Engineer: The target is an ATP-binding protein from Anaerolineae.

Target sequence: MDKLPITLLTGPAACGKNTIAHIYATRYSPRCAVIDTDVLRWMLRNPHLAPWPNDSTDALAQGQHRLGIKHACMLAKSFLAEHCEVIICDVVGDRHAQRYRDLLLDNDLRIVLLLPTWEETLARLQARPSSVTNAEARLLYDQQSHLTNYDVKMDNTHQPAESIAARLHDLIHQA

Starting binder: SLLAKYRAELAAYKAEKAALRAEIFELEIQIQALKDQGKGESPEGKALYAELHKPKDKKLKVVANIISTMKKIKELENQ

Analyst: All structures and binding outcomes here are computed predictions, not measurements.

Engineer: What does K56Y/K59N do to the binder?

Analyst: It is predicted to impair binding severely. Binder Lys56, on the second helix, originally hydrogen-bonds to the backbone of target Ser131, rests against Thr133 and forms a salt bridge with Glu136. Binder Lys59 only grazes target Asp55. The variant has no reliable placement, so its contacts are unknown, but tyrosine cannot supply that salt bridge.

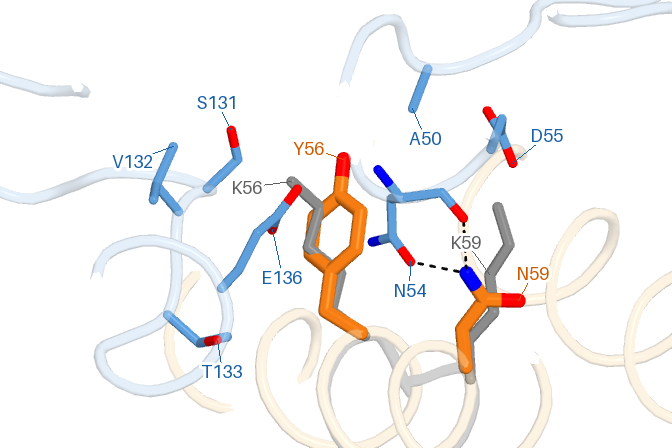
K56Y/K59N near target Asp55, Ser131, Thr133 and Glu136, with old side chains gray, new ones orange and target residues blue. These views use one predicted model apiece and draw its polar contacts as dashes; the text counts only contacts that most of the models share.

Engineer: What about R21D/F25Y/K35V/D57N on the starting binder?

Analyst: This is predicted to improve binding and becomes the best design so far. On the binder's first helix, Tyr25 keeps phenylalanine's packing against target Trp42 and His48, and Ile29 now meets Trp42. Binder Asn57 retains the hydrogen bond to target Thr133, while position 35 makes no lasting contact either way. Binder Asp21 still touches target Leu49 but trades a salt bridge with Asp58 for a like-charge pairing. The contacts don't readily explain the gain.

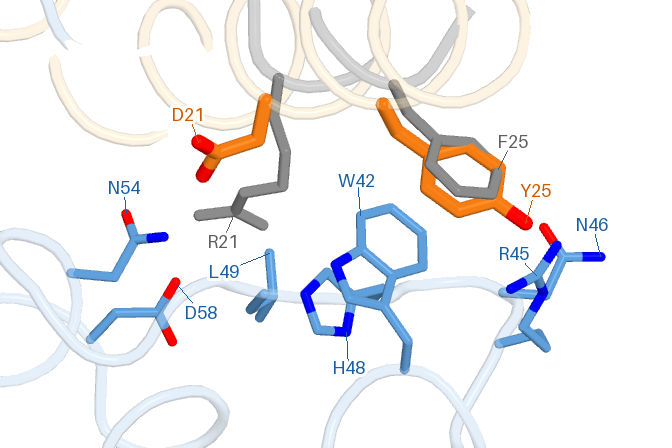
R21D/F25Y beside target Trp42, His48, Leu49 and Asp58.

Engineer: With those mutations carried forward, how does Y25E/E41Q fare?

Analyst: Predicted binding is greatly impaired, and the pose becomes uncertain. Glutamate replaces the binder ring lying against target Trp42 and His48, plausibly a poor exchange beside aromatic side chains. The binder's loop residue Glu41, which touches target Pro129, changes too, so either could be responsible.

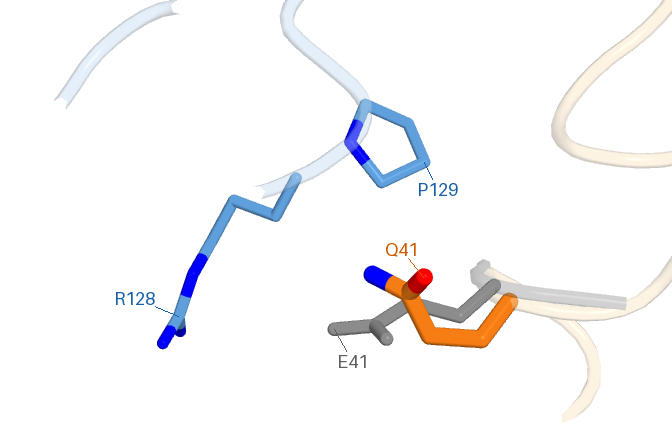
E41Q overlaid on the earlier pose, near target Arg128 and Pro129.

Engineer: And K17T/Y49L/K56I/I66H?

Analyst: That design is predicted to impair binding sharply and has no dependable pose. In the best design so far, binder Lys17 hydrogen-bonds to target Asn54 and pairs with Asp58, binder Tyr49 lies along target Pro129, Ser130 and Ser131, and binder Ile66 touches target Thr57. Changing all these along with Lys56 removes positive charge facing separate acidic sites, which may contribute.

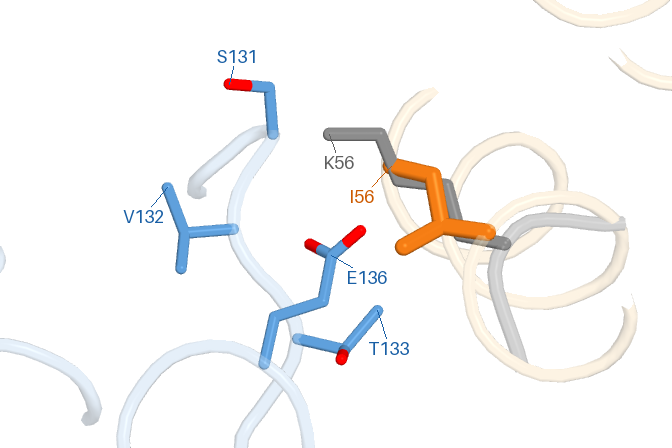
K56I overlaid on the earlier pose, near target Ser131, Thr133 and Glu136.

Engineer: What happens with Y49I/H53Y/K56N/V63H?

Analyst: A large impairment of binding is predicted, with no trustworthy placement. Binder His53 normally hydrogen-bonds to the backbone of target Ser130 and leans on Thr133, while binder Val63 only brushes the target. Binder positions 49, 53 and 56 line one helix face, so changing them together probably disrupts its fit to this loop.

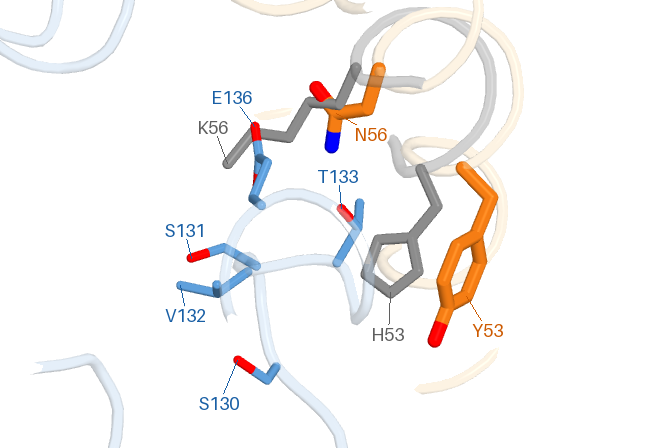
K56N/H53Y overlaid on the earlier pose, along target Ser130 to Thr133 and Glu136.

Engineer: Take H53W/K56L.

Analyst: The pair is predicted to impair binding heavily, again leaving the pose unresolved. Binder His53 and Lys56 both hydrogen-bond to the target loop's backbone. Leucine's side chain cannot do that, and tryptophan may be too bulky for histidine's place.

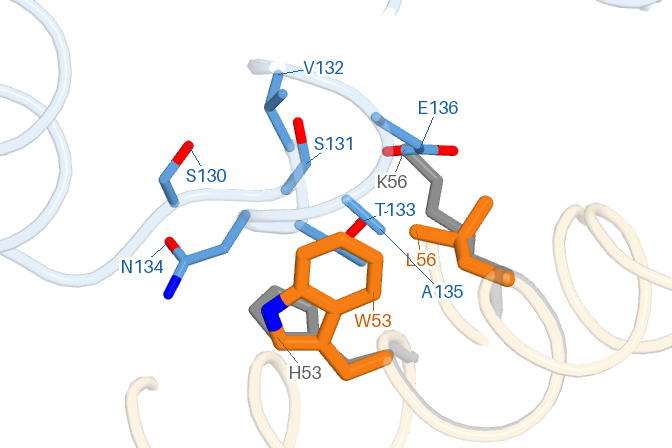
K56L/H53W overlaid on the earlier pose, along target Ser130 to Glu136.

Engineer: How about E28T/K56N/K59Y/L60Y?

Analyst: It is predicted to impair binding greatly, and no clear pose emerges. Beforehand, binder Glu28 touches target Trp42, binder Lys59 contacts target Pro53 and hydrogen-bonds to Asn54, and binder Leu60 sits against target Ala135, Glu136 and Leu139. Tyrosine might crowd that partly nonpolar patch, but the Lys56 charge goes too.

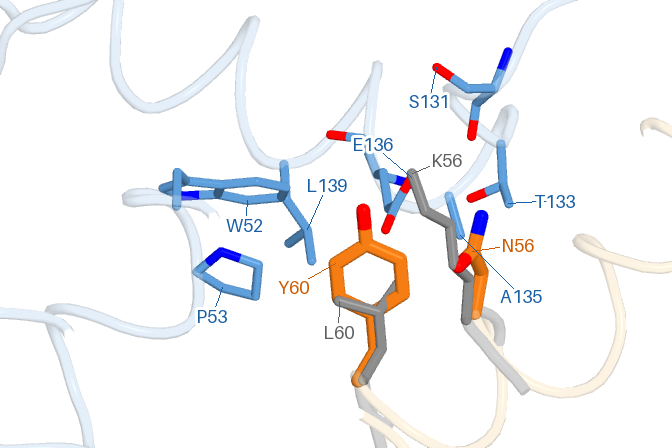
L60Y/K56N overlaid on the earlier pose, near target Ser131, Ala135, Glu136 and Leu139.

Engineer: What does Y49Q/V63P give?

Analyst: Binding is predicted to be badly impaired, with no convincing placement. Glutamine lacks the broad ring that binder Tyr49 lays on target Pro129 to Ser131. Binder Val63 only skims target Ser56 and Thr57, but proline there could kink the second helix.

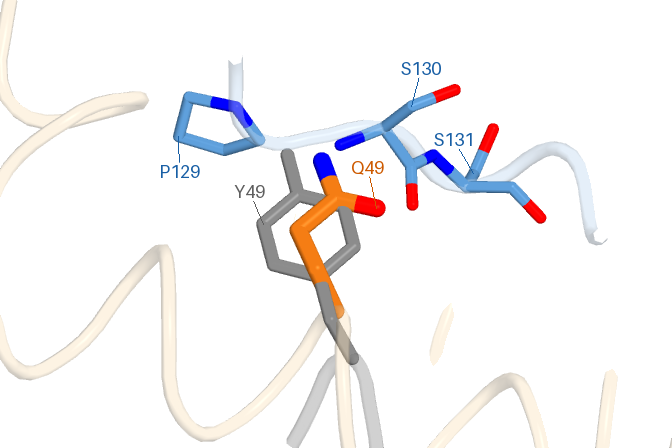
Y49Q beside target Pro129, Ser130 and Ser131.

Engineer: And K17E/H53F/N57D/V63L?

Analyst: These are predicted to impair binding severely, leaving the pose in doubt. Binder Glu17 would face the negative charge of target Asp58, and phenylalanine cannot make binder His53's hydrogen bond. Those seem likelier causes than binder Asp57, which bonded to target Thr133 in the starting design. The effect of enlarging binder Val63 can't be separated out.

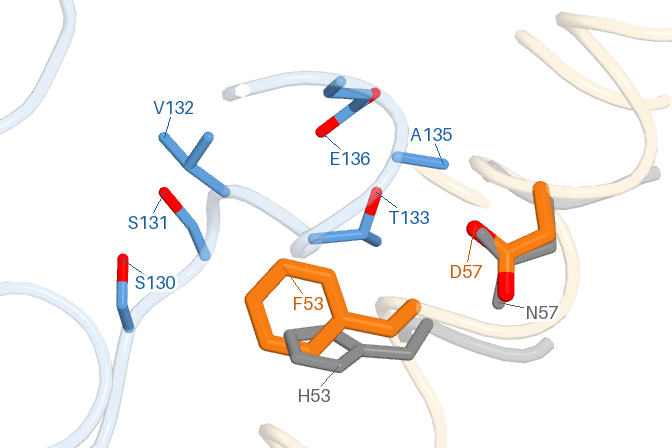
H53F/N57D overlaid on the earlier pose, near target Ser130 and Thr133.

Engineer: What comes of K17R/D21H/K46R/I67V?

Analyst: Predicted binding is essentially unchanged, so these are not kept. Binder Arg17 maintains the salt bridge to target Asp58, adds one to Asp55, and hydrogen-bonds to Thr57 instead of Asn54. Binder His21 stays on target Leu49 without the charge conflict, and binder Arg46 touches target Pro129 as lysine did. The smaller binder Val67 nearly loses target Thr57, which binder Met70 now contacts. Gains and losses may cancel.

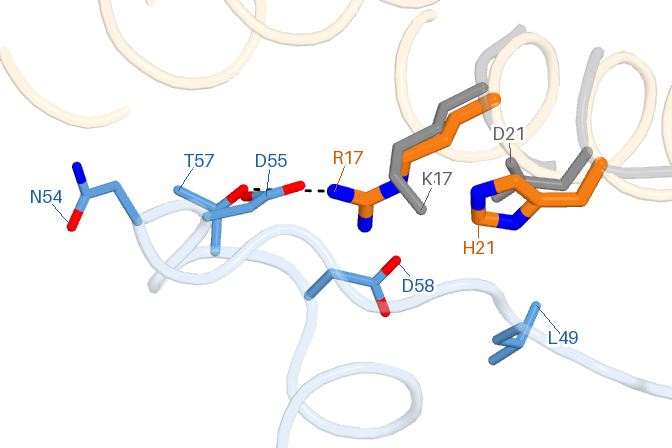
K17R/D21H near target Leu49, Asn54, Asp55, Thr57 and Asp58.

Engineer: What about K14S/K17E/Y25I/Y49F?

Analyst: They are predicted to impair binding drastically, with no reliable pose. Binder Lys14 hardly reaches target Thr57, but the charge reversal at 17 recurs, and position 25 loses its ring beside target Trp42. Binder Phe49 lacks only tyrosine's hydroxyl, and in this company its effect can't be judged.

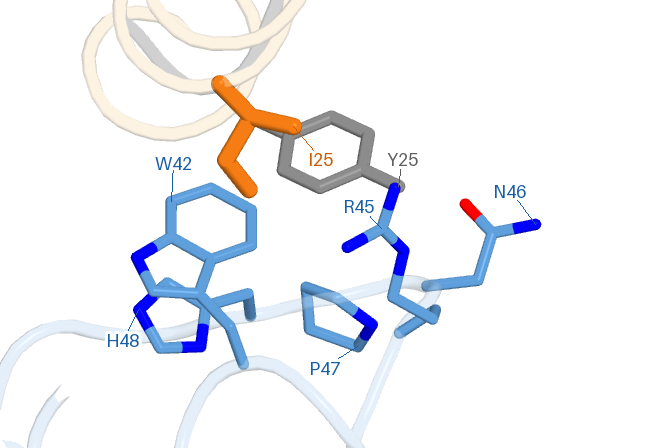
Y25I overlaid on the earlier pose, near target Trp42 and His48.

Engineer: And K14L/K56Y?

Analyst: Here the prediction is strongly impaired binding and an unsettled pose. Since binder Lys14 has so little contact, suspicion falls on losing binder Lys56's bonds to target Ser131 and Glu136, though that mutation never appears alone.

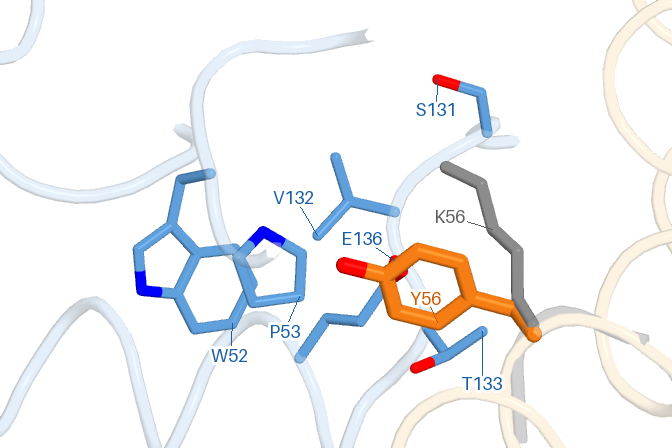
K56Y overlaid on the earlier pose, near target Ser131, Thr133 and Glu136.

Engineer: How does N57T/L60P do?

Analyst: It is predicted to impair binding markedly, with no credible placement. Proline removes binder Leu60's reach toward target Ala135 and Leu139 and may distort the helix. Threonine might also be too short to preserve binder Asn57's hydrogen bond to target Thr133.

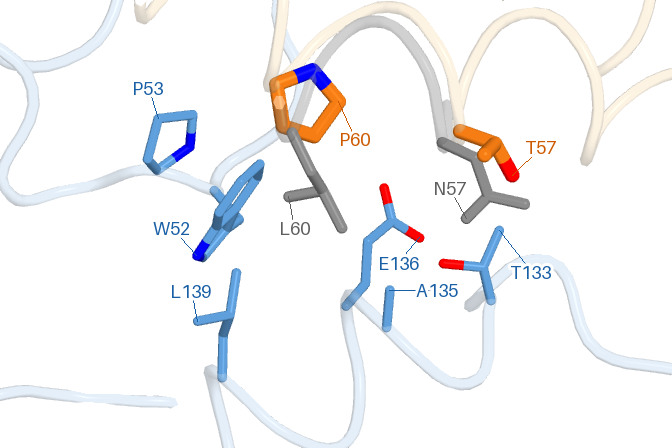
L60P/N57T near target Thr133, Ala135, Glu136 and Leu139.

Engineer: What of Y49Q/V63M?

Analyst: Binding is predicted to be greatly impaired, and the pose is uncertain. Methionine suits helices, so proline's kink is not needed to get this result alongside Y49Q. That points toward the lost binder ring on target Pro129 to Ser131, although methionine could itself fit poorly.

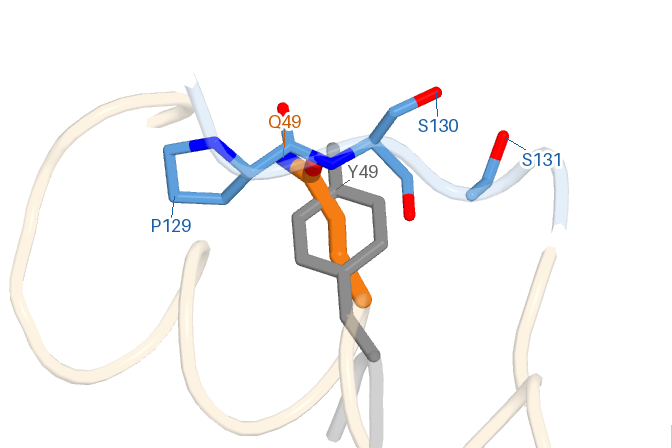
Y49Q against target Pro129, Ser130 and Ser131.

Engineer: And K61E/V63I?

Analyst: This pair is predicted to improve binding and is kept. Binder position 61 has no persistent target contact before or after. Whereas binder Val63 only skimmed target Ser56 and Thr57, Ile63 packs against Pro53. Its extra carbon plausibly fills a small gap, but the charge change at 61 may also contribute.

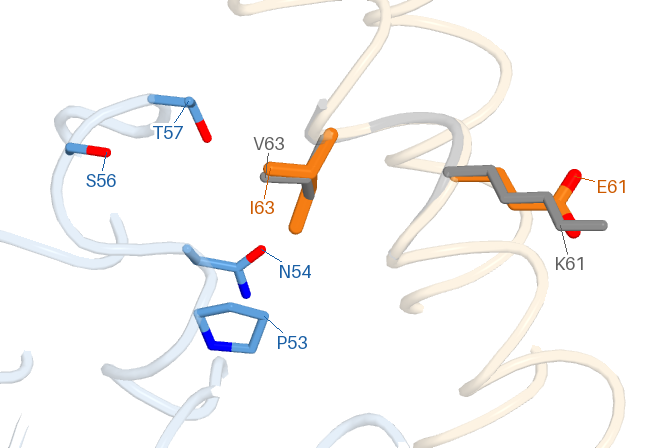
V63I/K61E with target Pro53, Asn54, Ser56 and Thr57.

Engineer: Which design is best overall?

Analyst: That one, carrying R21D/F25Y/K35V/D57N/K61E/V63I. It is predicted to improve binding greatly over the start, and its modelled interface is confident.

Final binder: SLLAKYRAELAAYKAEKAALDAEIYELEIQIQALVDQGKGESPEGKALYAELHKPKNKKLEVIANIISTMKKIKELENQ

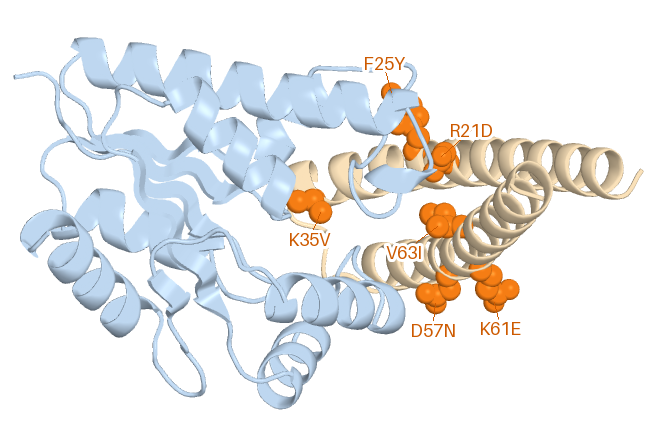
The final complex, with the target pale blue, the binder pale orange and side chains differing from the start as orange spheres.

Engineer: What does this target want from a binder?

Analyst: The predictions favor a second helix fitted along the target's Pro129 to Thr133 loop. On the binder, that means Tyr49's ring for packing, His53 and Lys56 for backbone hydrogen bonds, and a partner for target Thr133 at 57, such as asparagine. Binder Lys56 also offsets target Glu136. Further along, binder Leu60 and Ile63 offer aliphatic surfaces to target Pro53, with Leu60 also covering Ala135 and Leu139, while binder Ile66 and Ile67 meet target Thr57.

On the binder's first helix, they favor lysine or arginine at 17, facing target Asp58, and an aromatic ring at 25, against target Trp42 and His48. They disfavor designs that lose the positive charge at 17 or 56, replace His53 or Tyr49, drop the ring at 25, or put proline in the second helix. Because mutations always come in groups, each single-position preference remains an inference.